# Mutational analysis of a minibinder against a Pseudomonas phage tail assembly chaperone

Target, a phage tail assembly chaperone from Pseudomonas (possibly a single domain of it): MAKIKIAPAPTFGATVQIPRVGGESLAVGFTFKYLDRLALAAFIDQQQADAQVLVEGVDKRTVVEQAQAEIDVQVKNMLTVVDQWDFEDALGEDSLRALATTFAGAPEAVMSAYFQAYREARLGN

Starting design, a minibinder of 63 residues: MSERERRLFLSLAMFFTDYYNAVGEPGPVDKAAELMYKIAGVTDPKEQRELKRELKRLLRERQ

The two are predicted to dock like this:
């Protein structure tokens, strides 16, 4: 009978449906970093701070400037939670920025899949 | 309110809502998400400005 430790696996996998203009979505495998309850809370505190900056500046930025500011936050979020992915590109800030720029819906799909995994573990679905 | 502002508020609200669904309990940041959704849906310009002011105050106080 195996012994059970209070030690979570450091990562977990999920398939992300990357939306595309003019085509079917791409099913791409991602490996995510497990953040425990306090680390996840710290992550959301950072997102609240980033949301403040986005909201306070939205009336003062051009369309391109606002898109850039939102992409910067999206890349930071994905850098925090993504460990590996099945794109041929090496995972890093530049390739995450290319993902967010090329497939505008991709960052939301990635983060939704991340939180969905936690939701499924809690709710047993 | 411009369409890009509406899009920003909805995007931020969805992010915070996904977090709260993941942890299973509403928290203080949940009020910010509720305001963001409400602002995106309000048509009265005066009410919208008041809600935006409240949201900006709430986000500042939590830094």
């Amino acid at each position: 009978m195996a012994k059970i430790k209070i030690a979570p696996a450091p990562t977990f996998g999920a398939t992300v449906q990357i939306p595309r203009v003019g085509g079917e979505s791409l099913a791409v495998g991602f490996t995510f970093k497990y953040l425990d309850r306090l680390a996840l809370a710290a992550f959301i505190d950072q997102q609240q701070a980033d949301a403040q900056v986005l909201v306070e500046g939205v009336d003062k930025r051009t369309v391109v400037e606002q898109a850039q500011a939102e992409i910067d936050v999206q890349v930071k979020n994905m850098l925090t939670v993504v460990d590996q992915w099945d794109f041929e590109d090496a995972l890093g800030e530049d390739s995450l920025r290319a993902l967010a720029t090329t497939f505008a819906g991709a960052p939301e799909a990635v983060m939704s899949a991340y939180f969905q995994a936690y939701r499924e573990a809690r709710l047993g679905n | 309110m411009s369409e890009r502002e509406r899009r920003l508020f909805l995007s931020l609200a969805m992010f915070f809502t996904d977090y709260y669904n993941a942890v299973g309990e509403p928290g203080p940041v949940d009020k910010a998400a509720e305001l963001m959704y409400k602002i995106a849906g309000v048509t009265d310009p005066k009410e919208q400005r008041e809600l935006k002011r409240e949201l900006k105050r709430l986000l500042r106080e939590r830094q």

The site was largely helical. Target Leu40, Phe43, Ile44, Met111 and Phe115 formed a hydrophobic patch, which continued along Ala51, Leu54, Val55 and Val58. Acidic target residues, including Asp59 and Glu70, lay toward one end, and the basic Arg119 and Arg122 lay at the other.

Helix 1 of the starting binder spanned this surface with Leu8, Phe9, Leu12, Phe15, Phe16 and Tyr19, while helix 3 reached target Gln52, Val55 and Glu56. All structures and binding outcomes described here were predicted computationally, and none was measured. Each mutant was built from, and compared with, the best binder up to that point, called the incumbent.

## The end of helix 1 and the flanking helix 3

Ala22Asp, near the end of helix 1, lowered predicted affinity. Alanine had rested against target Phe115 and formed a backbone hydrogen bond with target Arg122. Aspartate stayed on Phe115, but its backbone bonded to that of target Arg119 instead. A carboxylate may have been a poor neighbor for the aromatic ring, even with arginines nearby. The starting design remained the incumbent.

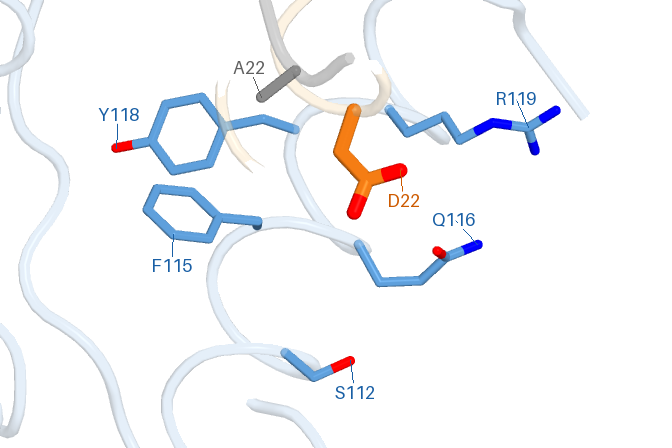
Ala22Asp, with the old side chain in gray, the new one in orange, and target residues, including Phe115 and Arg119, in blue. These views use one predicted model apiece and draw its polar contacts as dashes; the text counts only contacts that most of the models share.

Arg60Ser, in helix 3, left predicted affinity about the same. The arginine's salt bridge to target Glu56 disappeared, and serine only grazed target Gln52. Either the bridge contributed little, or a new contact between binder Lys56 and target Glu56 compensated. The mutation was not kept.

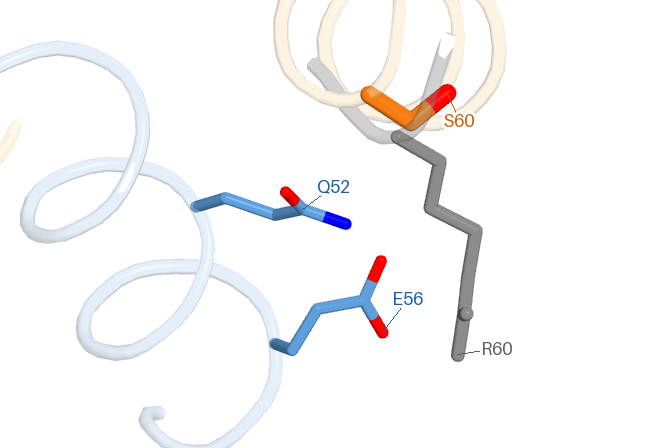
Arg60Ser beside target Gln52 and Glu56.

The helix 3 mutant Pro45Lys outperformed the incumbent in silico and replaced it. Neither side chain made lasting contact with the target. Elsewhere, binder Leu59 reached target Ala51, and binder Phe15 left target Asn77. These shifts did not clearly explain the gain, which may have come from removing proline's constraint on the helix backbone.

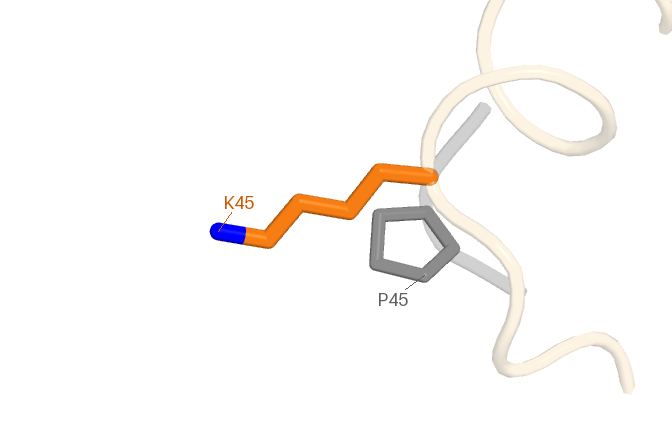
Pro45Lys, with no target residue near enough to be shown.

## The charged ends of the site

Glu3Lys and Glu5Lys in helix 1, together with Val29Thr in helix 2, raised predicted affinity. Position 3 stayed clear of the target, and threonine lay against target Ile44 as valine had. Lys5 preserved the contact with target Val58 and added a salt bridge to target Asp59, which also paired with binder Lys52. Better charge complementarity was a plausible cause, although no mutation was tested alone. All three were carried forward.

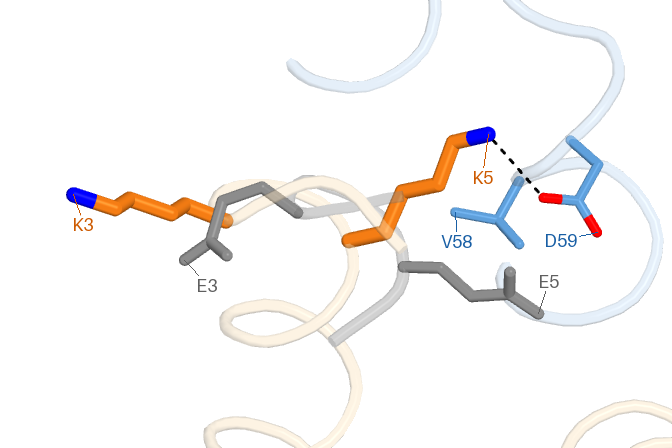
Glu5Lys and Glu3Lys with target Val58 and Asp59.

Asn21Arg, toward the opposite end of helix 1, was expected to hurt binding and was discarded. The backbone hydrogen bond to target Arg122 survived, but the longer side chain lay against target Arg119. Repulsion between the positive charges probably outweighed the added packing.

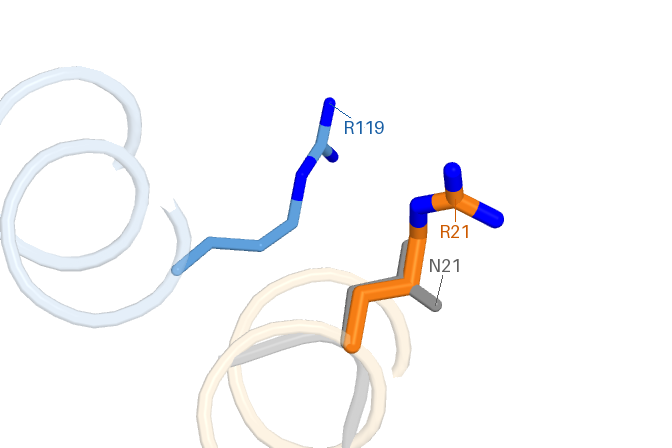
Asn21Arg next to target Arg119.

## The helix 3 flank and the patch around target Leu40

With Arg60Leu, predicted affinity was far lower, and the incumbent stood. Arginine by now lay against target Gln52, as did its replacement. Nearby, binder Leu59 lost contact with target Val55 and binder Glu61 lost its backbone hydrogen bond to target Gln48, although binder Arg7 gained a salt bridge to target Glu70. Since serine had been tolerated in an earlier background, the cost may have come from placing a hydrophobic group on a polar rim.

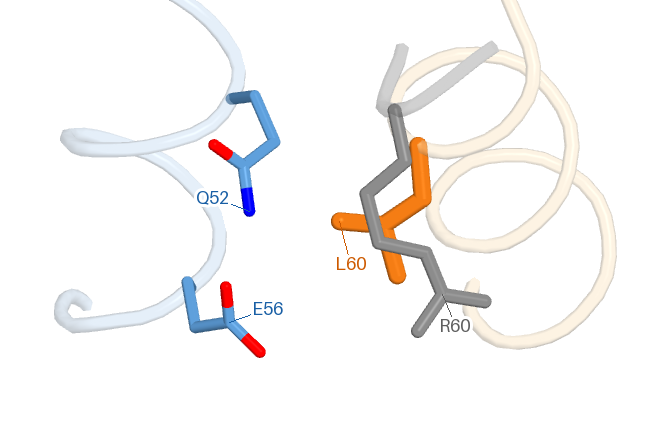
Arg60Leu beside target Gln52 and Glu56.

Tyr19Trp, in helix 1, performed on a par with the incumbent in silico and was not adopted. Both rings covered target Leu40, Ile44 and Phe115, while binder Phe15 lost its own contact with Ile44. The patch appeared to accommodate the larger aromatic group without rewarding it.

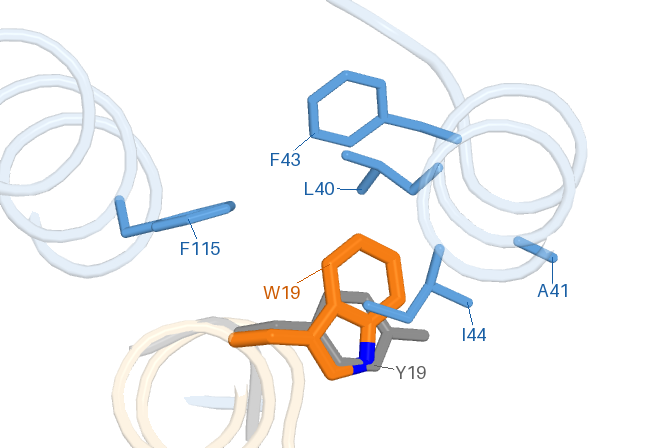
Tyr19Trp among target Leu40, Phe43, Ile44 and Phe115.

One turn farther along, Val23Leu underperformed in silico. Valine had only brushed target Leu40 and Arg122, whereas leucine settled against Leu40. However, binder Leu59 and Glu61 lost their backbone hydrogen bonds to target Gln48, suggesting that extra bulk here altered the seating of helix 3. Valine was retained.

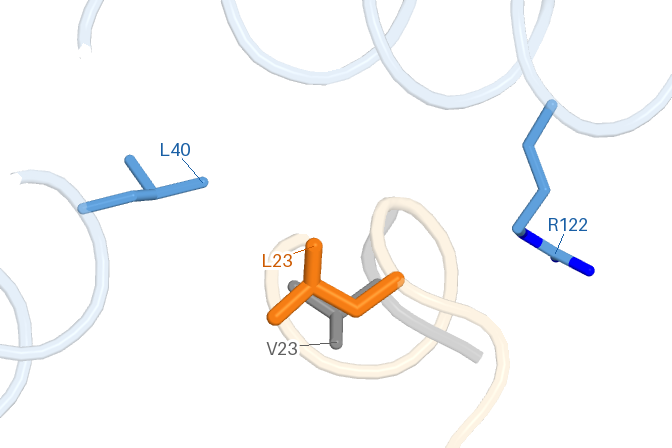
Val23Leu with target Leu40 and Arg122.

Combining Asp18Glu in helix 1, Glu25Pro in the following loop and Arg60Glu in helix 3 sharply lowered predicted affinity. Glu18 kept target Phe115 and also reached target Ser112, but proline removed the salt bridge from Glu25 to target Arg37. Glu60 brought a negative charge close to target Glu56, and binder Leu55 and Lys56 came away from target Val55. Either electrostatic change could have contributed, and the whole set was dropped.

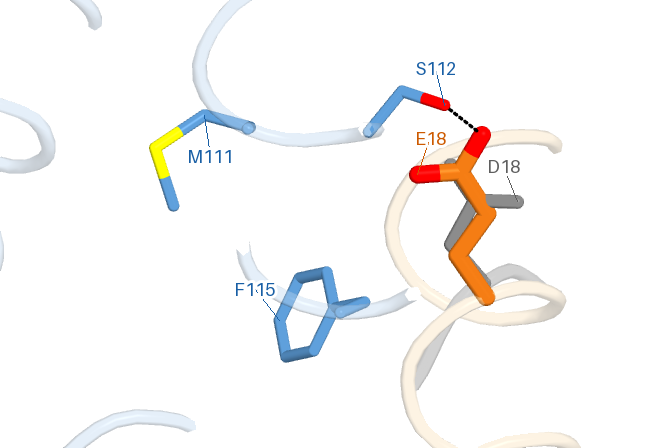
Asp18Glu with target Met111, Ser112 and Phe115.

Phe9Tyr in helix 1, with Arg60Met and Glu61Lys in helix 3, was expected to hurt binding severely and was rejected. Tyr9 and Met60 preserved the contacts with target Val55 and Gln52, respectively, but Lys61 lacked the backbone hydrogen bond to target Gln48. Helix 3 also lost packing against target Val55 and the salt bridge from its Lys52 to target Asp59. This loosening recalled Arg60Leu, though methionine could not be singled out as the cause.

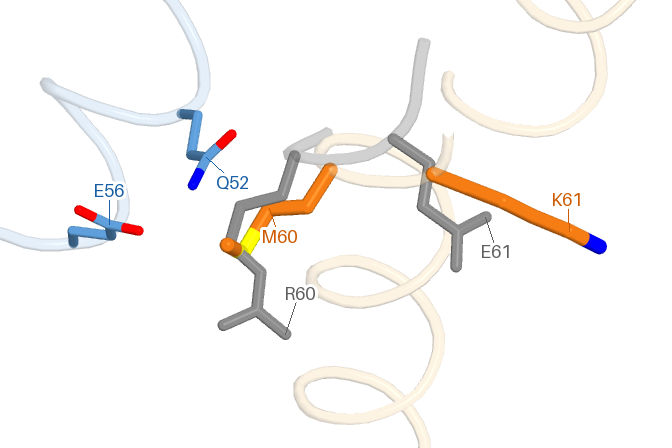
Arg60Met and Glu61Lys with target Gln52 and Glu56.

At the binder's C terminus, Gln63Arg made no appreciable difference to predicted affinity and was not kept. Glutamine had made only a glancing contact with target Gln48, and arginine found no stable partner, consistent with a position peripheral to the interface.

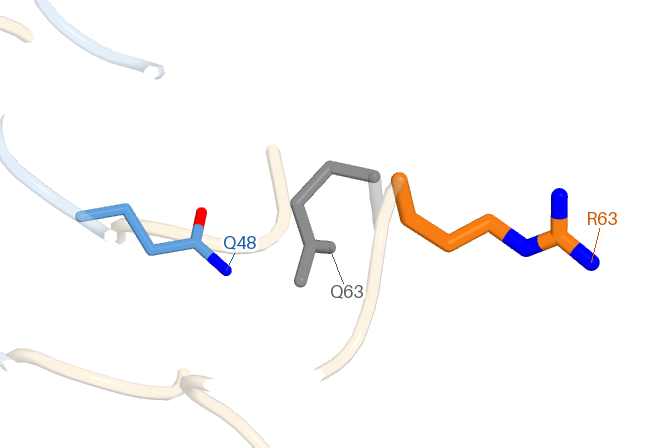
Gln63Arg near target Gln48.

## The hydrophobic center and its margins

Predicted affinity fell with Phe15Ile, in the middle of helix 1. The phenyl ring had reached target Phe43, Ile44, Gln47, Met111 and Phe115, of which isoleucine retained only Gln47. Lost packing or an awkward fit of the β-branched side chain may have been responsible in this incumbent, although the contacts alone did not establish a need for the ring. Phenylalanine stayed.

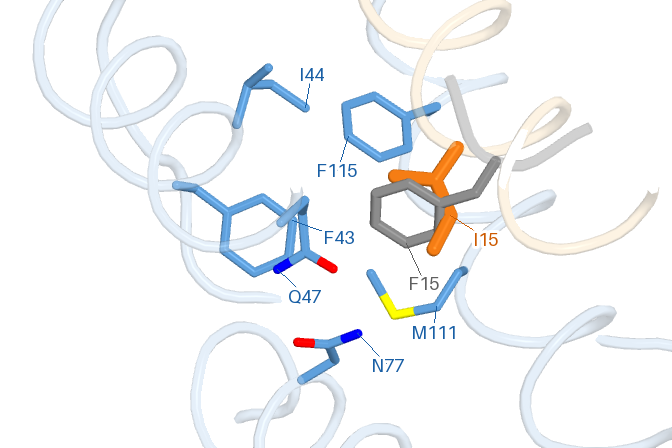
Phe15Ile among target Phe43, Ile44, Gln47, Met111 and Phe115.

The mutant carrying Lys5His, Arg60His and Glu61Gln underperformed in silico and was set aside. In helix 1, His5 remained on target Val58 and bonded to its backbone, but gave up the salt bridge to target Asp59. In helix 3, His60 added a hydrogen bond to target Gln52, and Gln61 kept the backbone bond to target Gln48. The new hydrogen bonds may not have offset the removal of positive charge near the target's acidic residues.

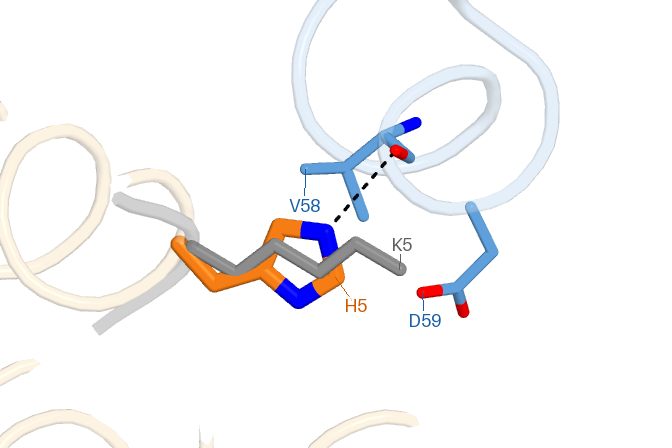
Lys5His with target Val58 and Asp59.

Leu58Arg, in helix 3, gave far higher predicted affinity and became the incumbent. Leucine had formed a backbone hydrogen bond with target Gln48, whereas arginine had no persistent target contact. The pose shifted, with binder Ser2 hydrogen bonding to target Asp59 and binder Arg4 to the backbone of target Val58 and Thr62. Meanwhile, binder Arg4, Lys5 and Phe9 parted from target Val63, Asp59 and Val55, respectively. The benefit therefore seemed indirect, perhaps arising from better anchoring of the start of helix 1.

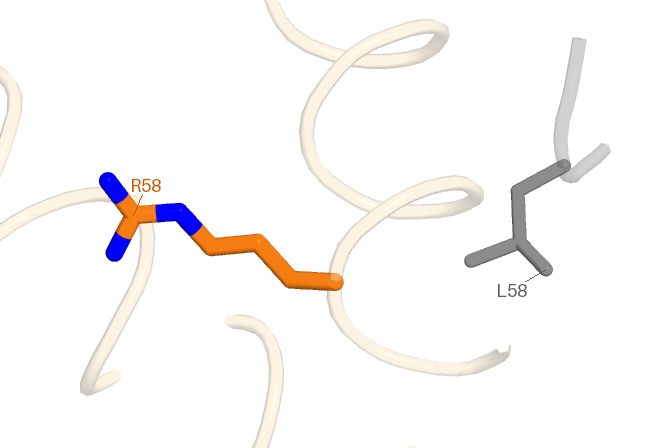
Leu58Arg, with the old binder superimposed on the new pose and no target residue near enough to be shown.

In this new background, Phe15Ser roughly matched the incumbent in silico and was not adopted. Phenylalanine had nestled among target Phe43, Gln47, Met111 and Phe115, while serine merely skimmed Gln47 and Phe115. Binder Ser11 gained a hydrogen bond to target Glu108, but the contacts did not explain why so much packing was dispensable. The contrast with isoleucine could have reflected either side-chain shape or the changed incumbent.

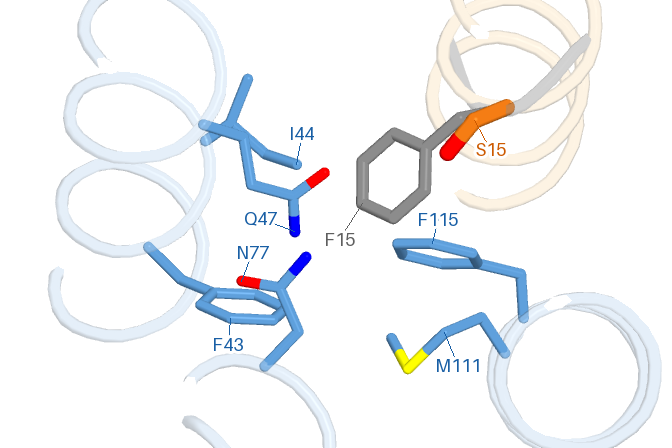
Phe15Ser among target Phe43, Gln47, Met111 and Phe115.

Asn21Ala was expected neither to help nor to hurt, and asparagine was retained. It had only lightly contacted target Arg119 and Arg122, and alanine made a similarly faint contact with Arg119. Taken with Asn21Arg, this suggested that small neutral residues suited this basic edge better than a long cationic one.

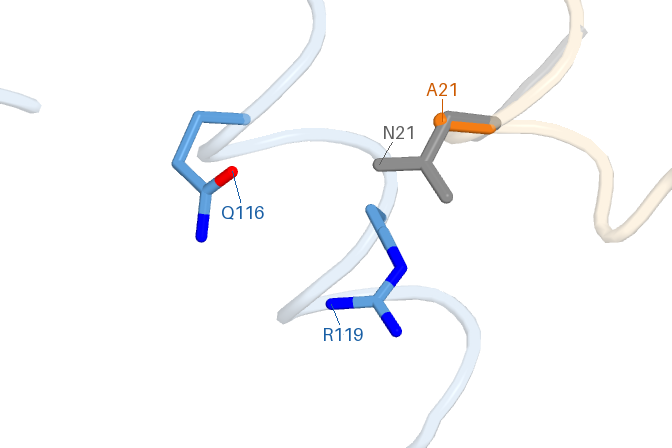
Asn21Ala with target Gln116 and Arg119.

## The binding face of helix 1

Together, Leu12Met, Tyr19Trp and Val23Arg lowered predicted affinity and were not carried forward. Met12 added target Leu54 to the existing contact with target Ala51. Trp19 held target Ile44 and Phe115 but lost Leu40, and Arg23 gave up valine's faint contacts with target Leu40 and Arg122. Tyr19Trp alone had been neutral earlier, while still touching Leu40, so uncovering that residue was one possible explanation.

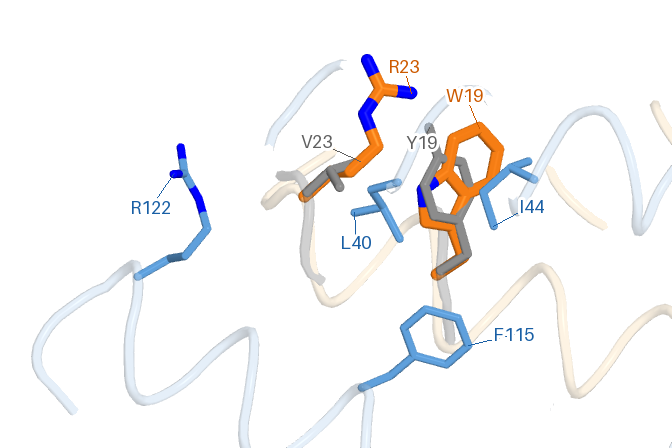
Tyr19Trp and Val23Arg with target Leu40, Ile44, Phe115 and Arg122.

The combination of Arg7Glu, Leu8Val and Phe15Asp underperformed in silico, leaving the incumbent in place. Charge reversal at position 7 abolished a salt bridge to target Glu70. Leu8 had spanned target Leu54, Val55, Val58 and Glu70, whereas the shorter valine reached only Val58. Asp15 retained none of the ring's contacts, and its charge was probably ill suited to the hydrophobic patch. The individual costs could not be separated.

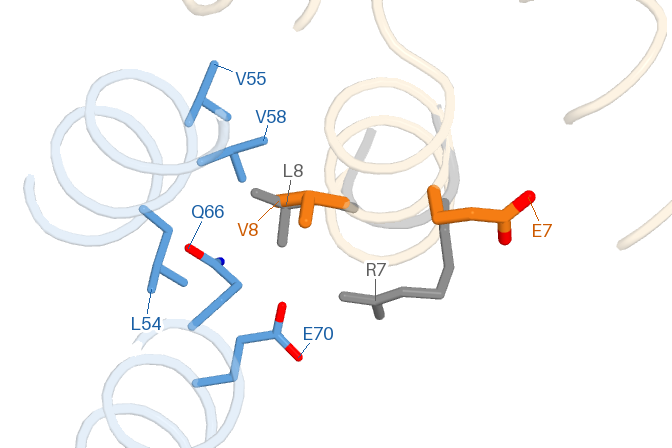
Leu8Val and Arg7Glu with target Leu54, Val55, Val58 and Glu70.

For the mutant with Arg4Glu, Leu8His and Phe15Tyr, predicted affinity was far lower. Arg4 had hydrogen bonded to the backbone of target Val58, Arg61 and Thr62, but glutamate, lacking arginine's donor groups, simply rested on Val58. His8 formed hydrogen bonds with target Gln66 and Glu70 while leaving Leu54 and Val55. Tyr15 bonded to target Gln47 and lost target Phe43. The new polar contacts apparently could not replace the lost anchoring and nonpolar packing, and the mutant was discarded.

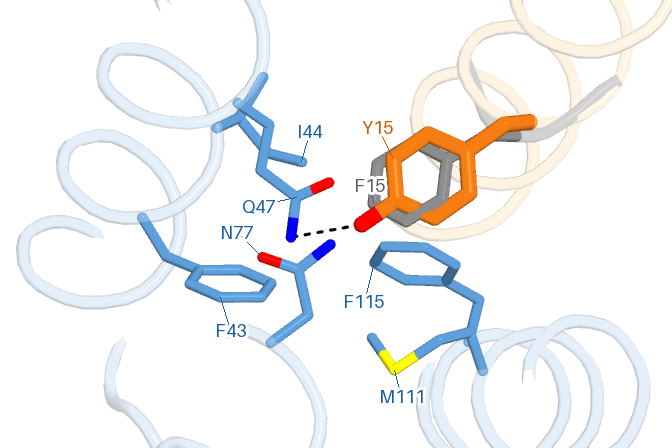
Phe15Tyr among target Phe43, Gln47, Met111 and Phe115.

## The complete interface

The best design overall was the incumbent established by Leu58Arg, which also carried Glu3Lys, Glu5Lys, Val29Thr and Pro45Lys. It far outperformed the starting design in silico, and its interface was predicted with confidence.

Final design: MSKRKRRLFLSLAMFFTDYYNAVGEPGPTDKAAELMYKIAGVTDKKEQRELKRELKRRLRERQ

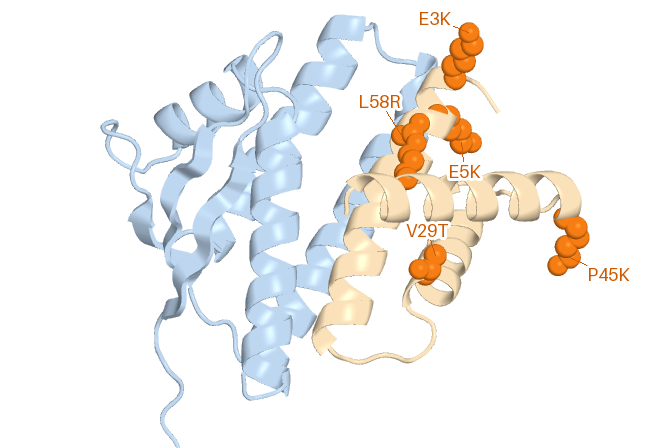
The final complex, with the target in pale blue, the binder in pale orange, and side chains that differ from the starting design as orange spheres.

The predictions favored a binder that laid the hydrophobic face of helix 1 along the site. Binder Leu8 and Leu12 covered the target's aliphatic stretch from Ala51 to Val58, and binder Phe16 lay on target Gln47, Gln48 and Ala51. An aromatic residue at position 19, either tyrosine or tryptophan, covered target Leu40, Ile44 and Phe115. Binder Phe15 occupied the adjoining patch, although the tolerance of serine left its importance uncertain. Leu35 and Ile39 of helix 2 added nonpolar packing, while helix 3 ended without steady target contacts.

At the acidic end, the favored binder offered hydrogen bond donors and positive charge, with Ser2 at target Asp59, Arg4 at the target backbone and Arg7 at target Glu70. At the basic end, small uncharged residues were preferred at binder positions 21 to 23. Binder Lys45 and Arg58 showed that positions outside the contact surface could also raise predicted affinity.

The predictions disfavored isoleucine at binder position 15, arginine at 21, aspartate at 22, and leucine at 23 or, especially, 60. On the weaker evidence of combined mutations, they also argued against acidic residues at positions 4, 7, 15 and 60, and against a shorter or more polar side chain in place of Leu8.